Substitutions in a minibinder directed at a bacterial DUF1425 domain-containing protein

The target was a bacterial DUF1425 domain-containing protein.

Target sequence: MKSVTVAFFALLLIFGCADKMSVKVVDNSIEGDIKVLSVNERIQEGGDLKEIQLHGENQTDAYIKLRYRVEWKDKDGFSVESLQSSWRELPVYKNADFNIRLIAPSPKAVKYMIFINK

Starting minibinder sequence: SKELEEAVKEYLEIVANPEEFRRFIKKYPKEYRIFLQHLAAAETDRQKVAFLELFFELFEEFKEQEAEEQQ

Here is the predicted structure of the unmutated complex.
């Protein structure tokens, strides 16, 4: 009985290969300055494009002008260029929450990596 | 669709100011080219609206940057 239970849990671990959170902080100087609270994805209401919402918080008592971008890829790992693939700015007041909304440039863009720095 | 018609109207109002629009294109030539490519490749009205909304966000950022520079 216990051996079957352990084997079942081992199978879950073996098959629990999931896509990692695709947030990468490019500049170590922002590590500790912001906290990523959640990254949620959905298909846009009434459409077929993937939408990502990153929710974060400025952990400091200082104004931060964040820079962010996204890299989209299709299922085969080929890059799909988007309007948000260039660095964009997001001013965040001290101790404030922020949201970054990212939209896939085509229905074939299914993988993503989000880059955030100062 | 009504959403697309409203978005197209907003786009036309932006391009109808040719001096401001030309300055935008000069600052963001790659981004405007990408926007046009996505708009041309769009298969649905909902996709077109999404790409127009992303363009409006960039254009608003451009206007804010110009306002700061004029300070």
């Amino acid at each position: 009985m216990k051996s079957v239970t352990v084997a079942f849990f081992a199978l879950l671990l073996i098959f629990g290969c999931a896509d990692k959170m695709s947030v990468k902080v490019v500049d170590n100087s922002i590590e500790g300055d912001i906290k990523v609270l959640s990254v949620n994805e959905r298909i846009q209401e009434g459409g077929d494009l993937k939408e990502i919402q990153l929710h974060g918080e400025n952990q400091t008592d200082a104004y931060i002008k964040l820079r962010y971008r996204v890299e989209w890829k299709d299922k085969d790992g080929f890059s799909v260029e988007s309007l948000q693939s260039s660095w964009r700015e997001l001013p965040v007041y001290k101790n404030a929450d922020f949201n970054i909304r990212l939209i896939a440039p085509s229905p074939k863009a299914v993988k993503y990596m989000i880059f955030i720095n100062k | 669709s009504k959403e697309l018609e409203e978005a197209v109207k907003e786009y036309l109002e932006i391009v109808a100011n040719p001096e401001e629009f030309r300055r935008f294109i000069k600052k963001y030539p790659k981004e405007y080219r990408i926007f046009l490519q996505h708009l041309a490749a769009a298969e649905t009205d909902r996709q077109k609206v999404a790409f127009l909304e992303l363009f409006f966000e960039l254009f608003e950022e451009f206007k804010e940057q110009e306002a700061e520079e004029q300070q």

All structures and changes in binding described here were predicted by computation, and none was observed experimentally.

With V15A/H38L, the predicted affinity of the binder fell sharply, and the starting design remained the reference. Val15, in helix 1, had made no steady contact with the target. His38, in helix 3, had hydrogen-bonded to the backbone of target Glu81 and rested against Ser82 and Pro105. The variant could not be placed reliably on the target, and the loss could not be assigned to either substitution.

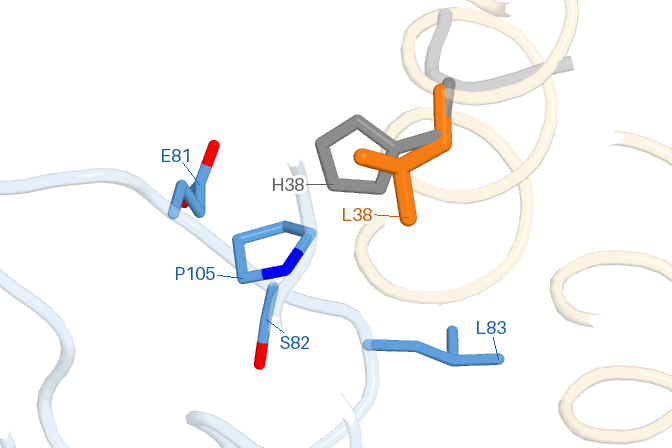
H38L overlaid on the starting pose near target Glu81, Ser82, Leu83 and Pro105, with the old side chain gray, the new one orange and target residues blue. Each close-up shows one of several predicted models, with close polar atoms joined by dashes; some don't hold up in repeat predictions, and the text doesn't count them.

The effect of Q37R on predicted binding was favorable, and this variant became the reference. Gln37, in helix 3, had no persistent partner, whereas Arg37 formed a salt bridge with target Glu81. The longer, positively charged side chain presumably suited this acidic loop residue, which also paired with binder Lys30.

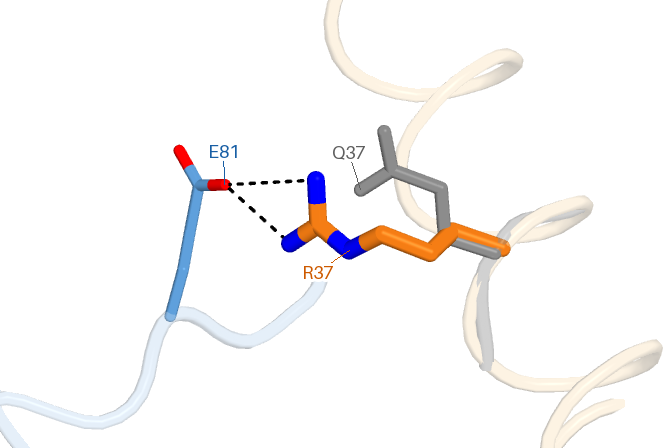
Q37R and target Glu81.

For the P18S/A41E variant, the modelled interface bound better, and both substitutions were carried forward. Neither position 18 in helix 2 nor position 41 in helix 3 touched the target steadily, before or after. Elsewhere, binder Ile34 and Phe35 gained packing against target Leu83, and Gln47 against Pro107. Binder Glu61 lost a backbone hydrogen bond to target Glu89 but also escaped its like charge. A small shift in pose may have produced the gain, which could not be credited to either substitution alone.

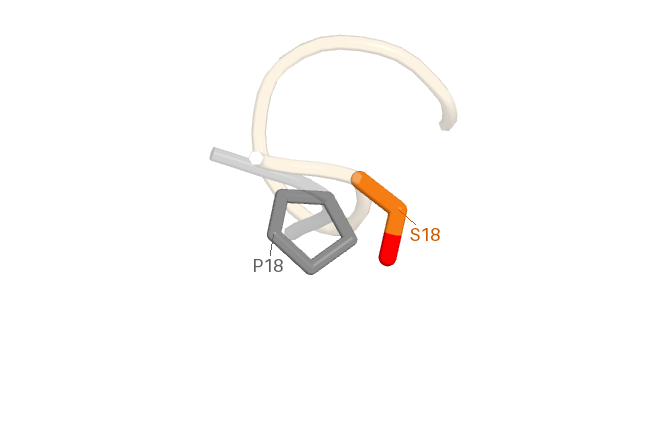
P18S, with no target residue near enough to be shown.

Carrying F51I/L54E, the binder was predicted to be much weaker than the reference, which was kept. Both positions lay in helix 4, where Phe51 had packed against target Leu49 and Pro105, and Leu54 against Ile103. No dependable pose emerged for the variant. Removing an aromatic ring and bringing a carboxylate to a nonpolar patch could each have been costly.

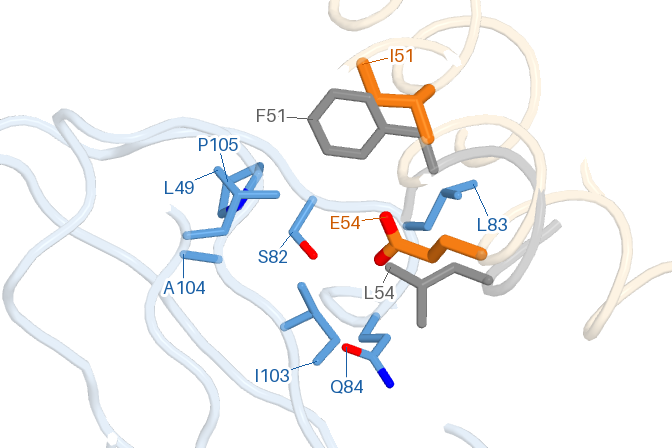
F51I/L54E overlaid on the reference pose, with target residues including Leu49, Leu83, Ile103 and Pro105.

In terms of predicted binding, F51S made the binder far inferior to the reference and was discarded. Where Phe51 had covered target Leu49 and Pro105, serine only grazed Leu83. A small polar side chain probably left these hydrophobic loop residues poorly buried.

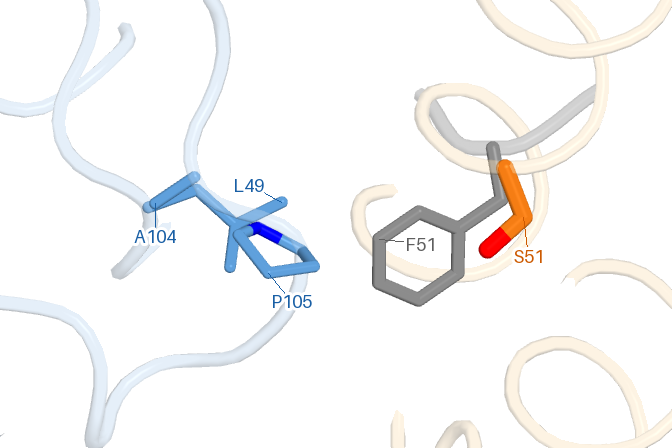
F51S with target Leu49, Ala104 and Pro105.

Applied to the reference, E57S/E61Q strongly disfavored computed binding and was not retained. In helix 4, Glu57 had formed a salt bridge with target Arg101, while Glu61 had only brushed Arg88. Ser57 instead hydrogen-bonded to Arg88, and Gln61 lay against Arg88 and Glu89 and bonded to the backbone of Trp87 and Glu89. Binder Glu53 took over Arg101 and Leu54 gained contacts, but binder Arg46 lost its packing on target Gly46 and Gly47, and Gln47 left Pro107. The new hydrogen bonds apparently did not compensate for removing negative charge beside the target's arginines and loosening the other end of the helix.

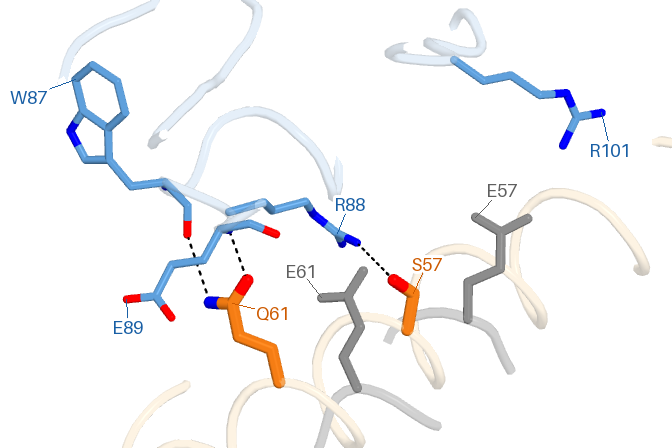
E57S/E61Q with target Trp87, Arg88, Glu89 and Arg101.

With F51I alone, predicted affinity fell, and the reference was unchanged. Ile51 packed against target Leu83 instead of Leu49 and Pro105, and binder Arg46 lost its contacts with the Glu45 backbone and Gly46. Isoleucine cost less than serine, suggesting that hydrophobicity helped but did not replace the reach and flat face of the ring. The larger loss with F51I/L54E implied that Glu54 had added a penalty of its own.

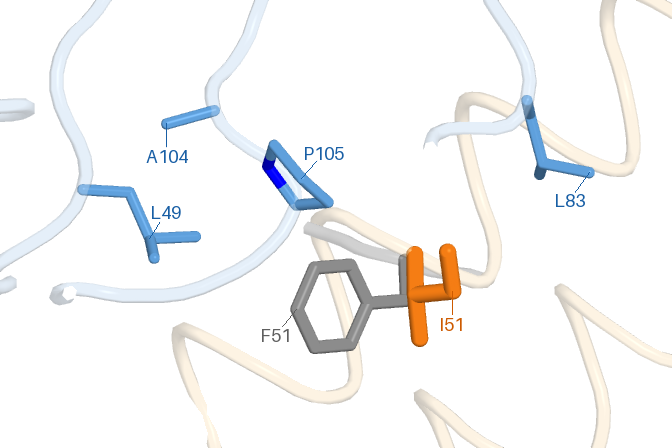
F51I with target Leu49, Leu83, Ala104 and Pro105.

The effect of F35W on modelled binding was detrimental, so Phe35 was kept. Both rings packed against target Leu83 from helix 3, and binder Leu54 also reached Leu83 in the variant. The contacts did not explain the decline, although the larger indole may have fitted less comfortably.

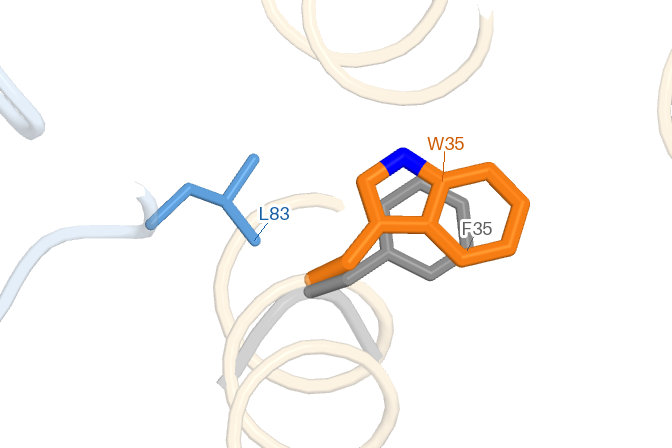
F35W and target Leu83.

For the A50M variant, the interface was predicted to bind much worse, and the substitution was dropped. Ala50, in helix 4, had made only glancing contact with target Gln44 and Leu49. Methionine packed against both and against Ile103, but binder His38 lost its hydrogen bond to the Glu81 backbone, and Arg46 lost its packing on Gly46 and Gly47. The added bulk probably held the helix away from the target, gaining local contact at the expense of the wider fit.

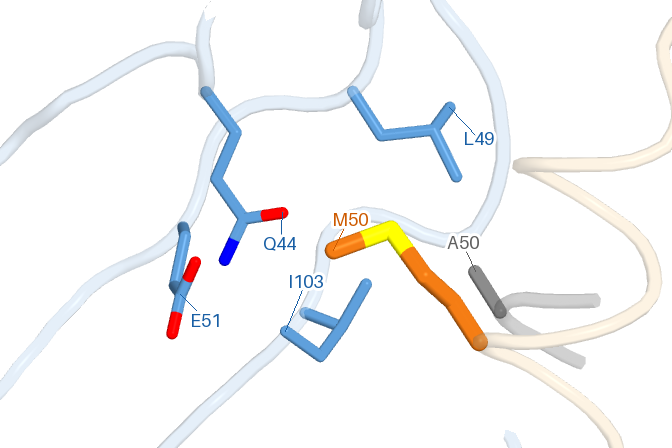
A50M with target Gln44, Leu49, Glu51 and Ile103.

Carrying H38L alone, the binder was expected to be stronger than the reference and replaced it. Leucine gave up the histidine's hydrogen bond to the target Glu81 backbone, kept the contact with Pro105 and added one with Leu83. Nonpolar packing between these residues appeared to be worth more than the bond. This pointed to V15A as the likelier cause of the loss with V15A/H38L, although the reference had changed in the meantime.

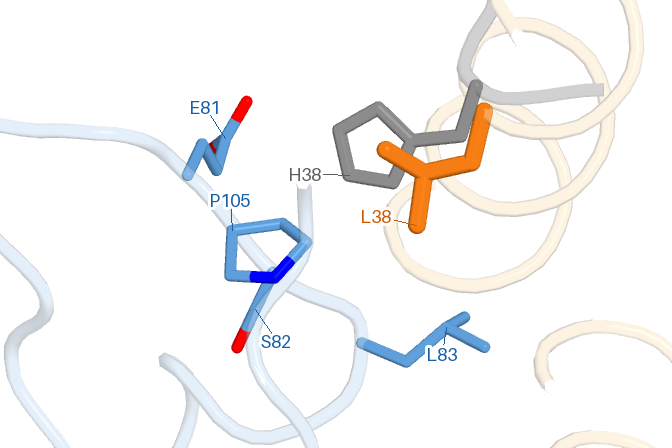
H38L with target Glu81, Ser82, Leu83 and Pro105.

In terms of modelled binding, R37Q/Q47E left the binder far inferior to the reference, which was retained. The first substitution undid the earlier gain by removing the arginine paired with target Glu81. Gln47, in helix 4, had hydrogen-bonded to target Asp48 and packed against Leu49 and Pro107, and a glutamate there could have been repelled by Asp48. The variant's position on the target was uncertain, and the two effects were not separated.

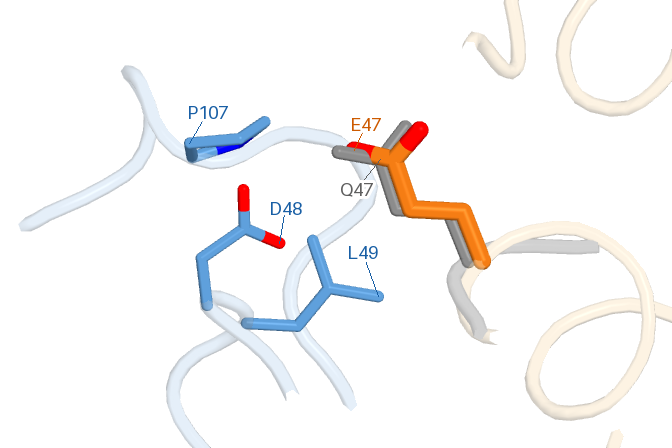
Q47E overlaid on the reference pose, with target Asp48, Leu49 and Pro107.

Applied to the reference, R22E/A40K favored predicted binding, and both substitutions were adopted. Position 22 in helix 2 and position 40 in helix 3 had no steady target contact in either design. Binder Glu31 gained packing against target Ser86, while Ile34 lost it against Leu83. These changes did not account for the improvement, which may have arisen indirectly through the binder's fold or surface charge.

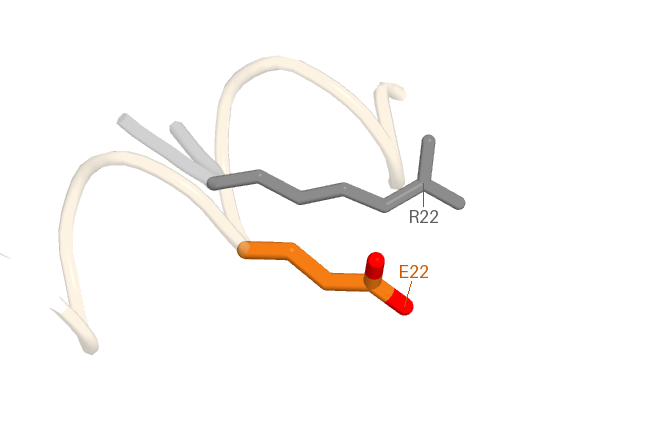
R22E, with no target residue within drawing distance.

With K30A/F35G, computed affinity dropped steeply, and the reference stood. In helix 3, Lys30 had formed a salt bridge with target Glu81, and Phe35 had packed against Leu83. The variant yielded no trustworthy bound structure. Both interacting side chains had been removed, and glycine may also have destabilized the helix, so no single cause could be identified.

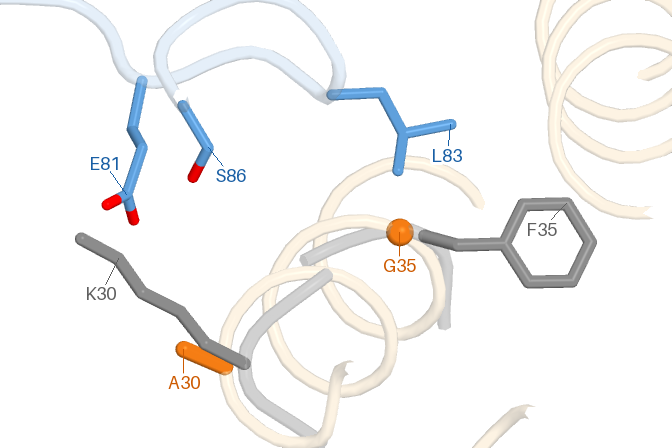
K30A/F35G overlaid on the reference pose, with target Glu81, Leu83 and Ser86.

The effect of L38H/K40A on predicted binding was strongly detrimental, and neither reversion was kept. His38 regained its hydrogen bond to the target Glu81 backbone and, like leucine, touched Pro105, while position 40 still had no steady contact. However, binder Lys30 lost its salt bridge with Glu81, and Phe35 its packing against Leu83. The result agreed with the earlier preference for leucine at position 38, though the loss of Lys40 may have contributed.

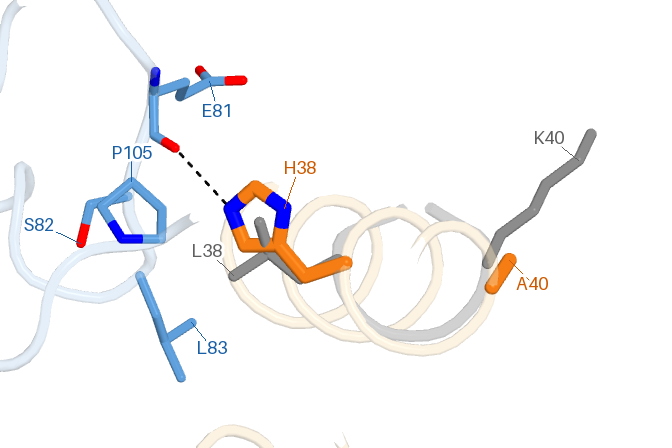
L38H/K40A with target Glu81, Ser82, Leu83 and Pro105.

For the R37M/Q47D variant, the modelled interface bound far worse, leaving the reference in place. Methionine could not reproduce the salt bridge of Arg37 with target Glu81. Aspartate was shorter than Gln47 and carried the same charge as its former partner, target Asp48. No reliable pose was found. Like R37Q/Q47E, this variant removed a positive charge and added a negative one opposite acidic target residues, so the positions could not be judged separately.

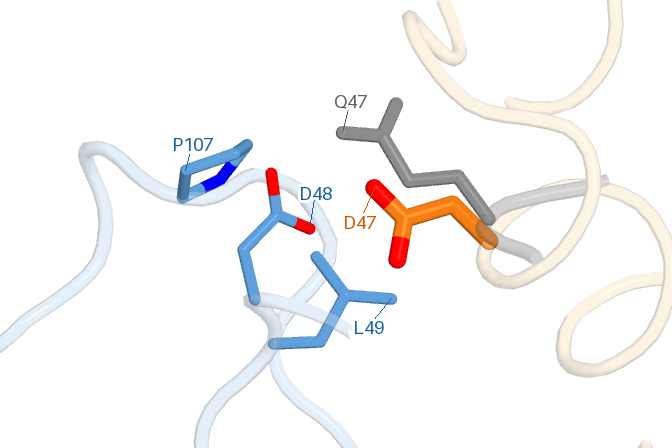
Q47D overlaid on the reference pose, with target Asp48, Leu49 and Pro107.

Carrying F55M, the binder was predicted to be weaker than the reference, and Phe55 was retained. Both side chains made only marginal contact with target Leu83 from helix 4. Binder Ile34 regained packing against Leu83, and Glu31 lost it against Ser86. The contacts offered little explanation, but the rigid ring may have supported the binder's own helices better than flexible methionine.

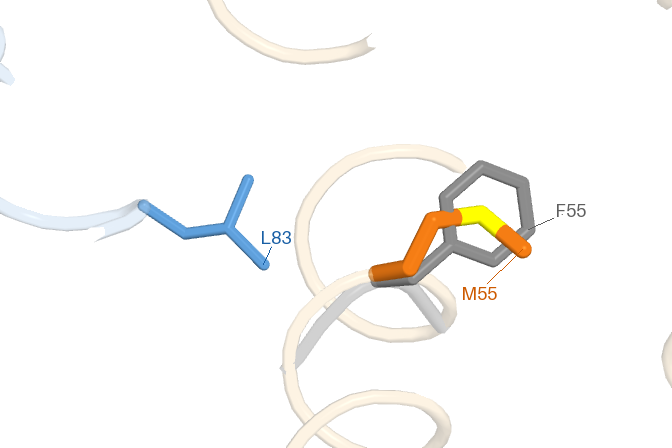
F55M and target Leu83.

The best design overall was the reference established by R22E/A40K. It carried P18S/R22E/Q37R/H38L/A40K/A41E relative to the start and was predicted to bind far better, with a confidently modelled interface.

Final minibinder sequence: SKELEEAVKEYLEIVANSEEFERFIKKYPKEYRIFLRLLKEAETDRQKVAFLELFFELFEEFKEQEAEEQQ

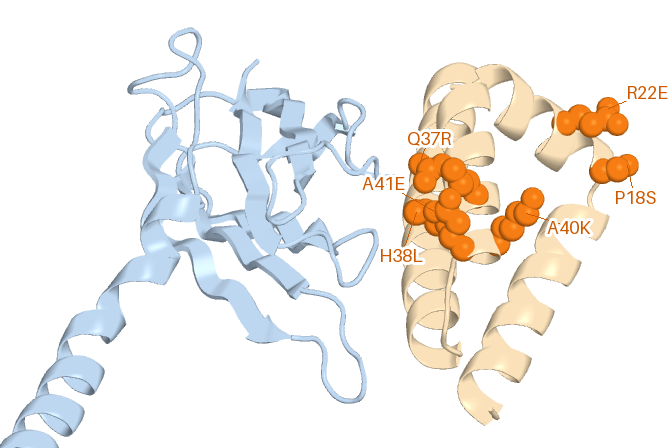
The final complex, with the target pale blue, the binder pale orange and side chains that differ from the start shown as orange spheres.

Overall, the predictions favored a hydrophobic center flanked by complementary charges, presented by binder helices 3 and 4. The center called for an aromatic ring at position 51 against target Leu49 and Pro105, leucine at 38 against Pro105, a nonpolar residue such as leucine at 54 against Ile103, and phenylalanine at 35 against Leu83. Alanine was preferred to methionine at position 50, and phenylalanine to methionine at 55.

Around this center, the favored design set the basic side chains of Lys30 and Arg37 against target Glu81, and the acidic Glu57 and Glu61 against target Arg101 and Arg88, respectively. Neutral, polar Gln47 bonded to target Asp48. Of these, only Arg37 was tested alone. Binder Glu31, Ile34, Arg46 and Leu58 also contacted the target but were never varied.

The predictions argued against smaller side chains at position 51 and added bulk at 35 or 50. On the weaker evidence of paired substitutions, they also argued against acidic residues at 47 or 54 and against neutralizing the charged partners of target Glu81, Arg88 and Arg101. Additional local contacts did not improve predicted binding when contacts with the target's loops were lost in exchange.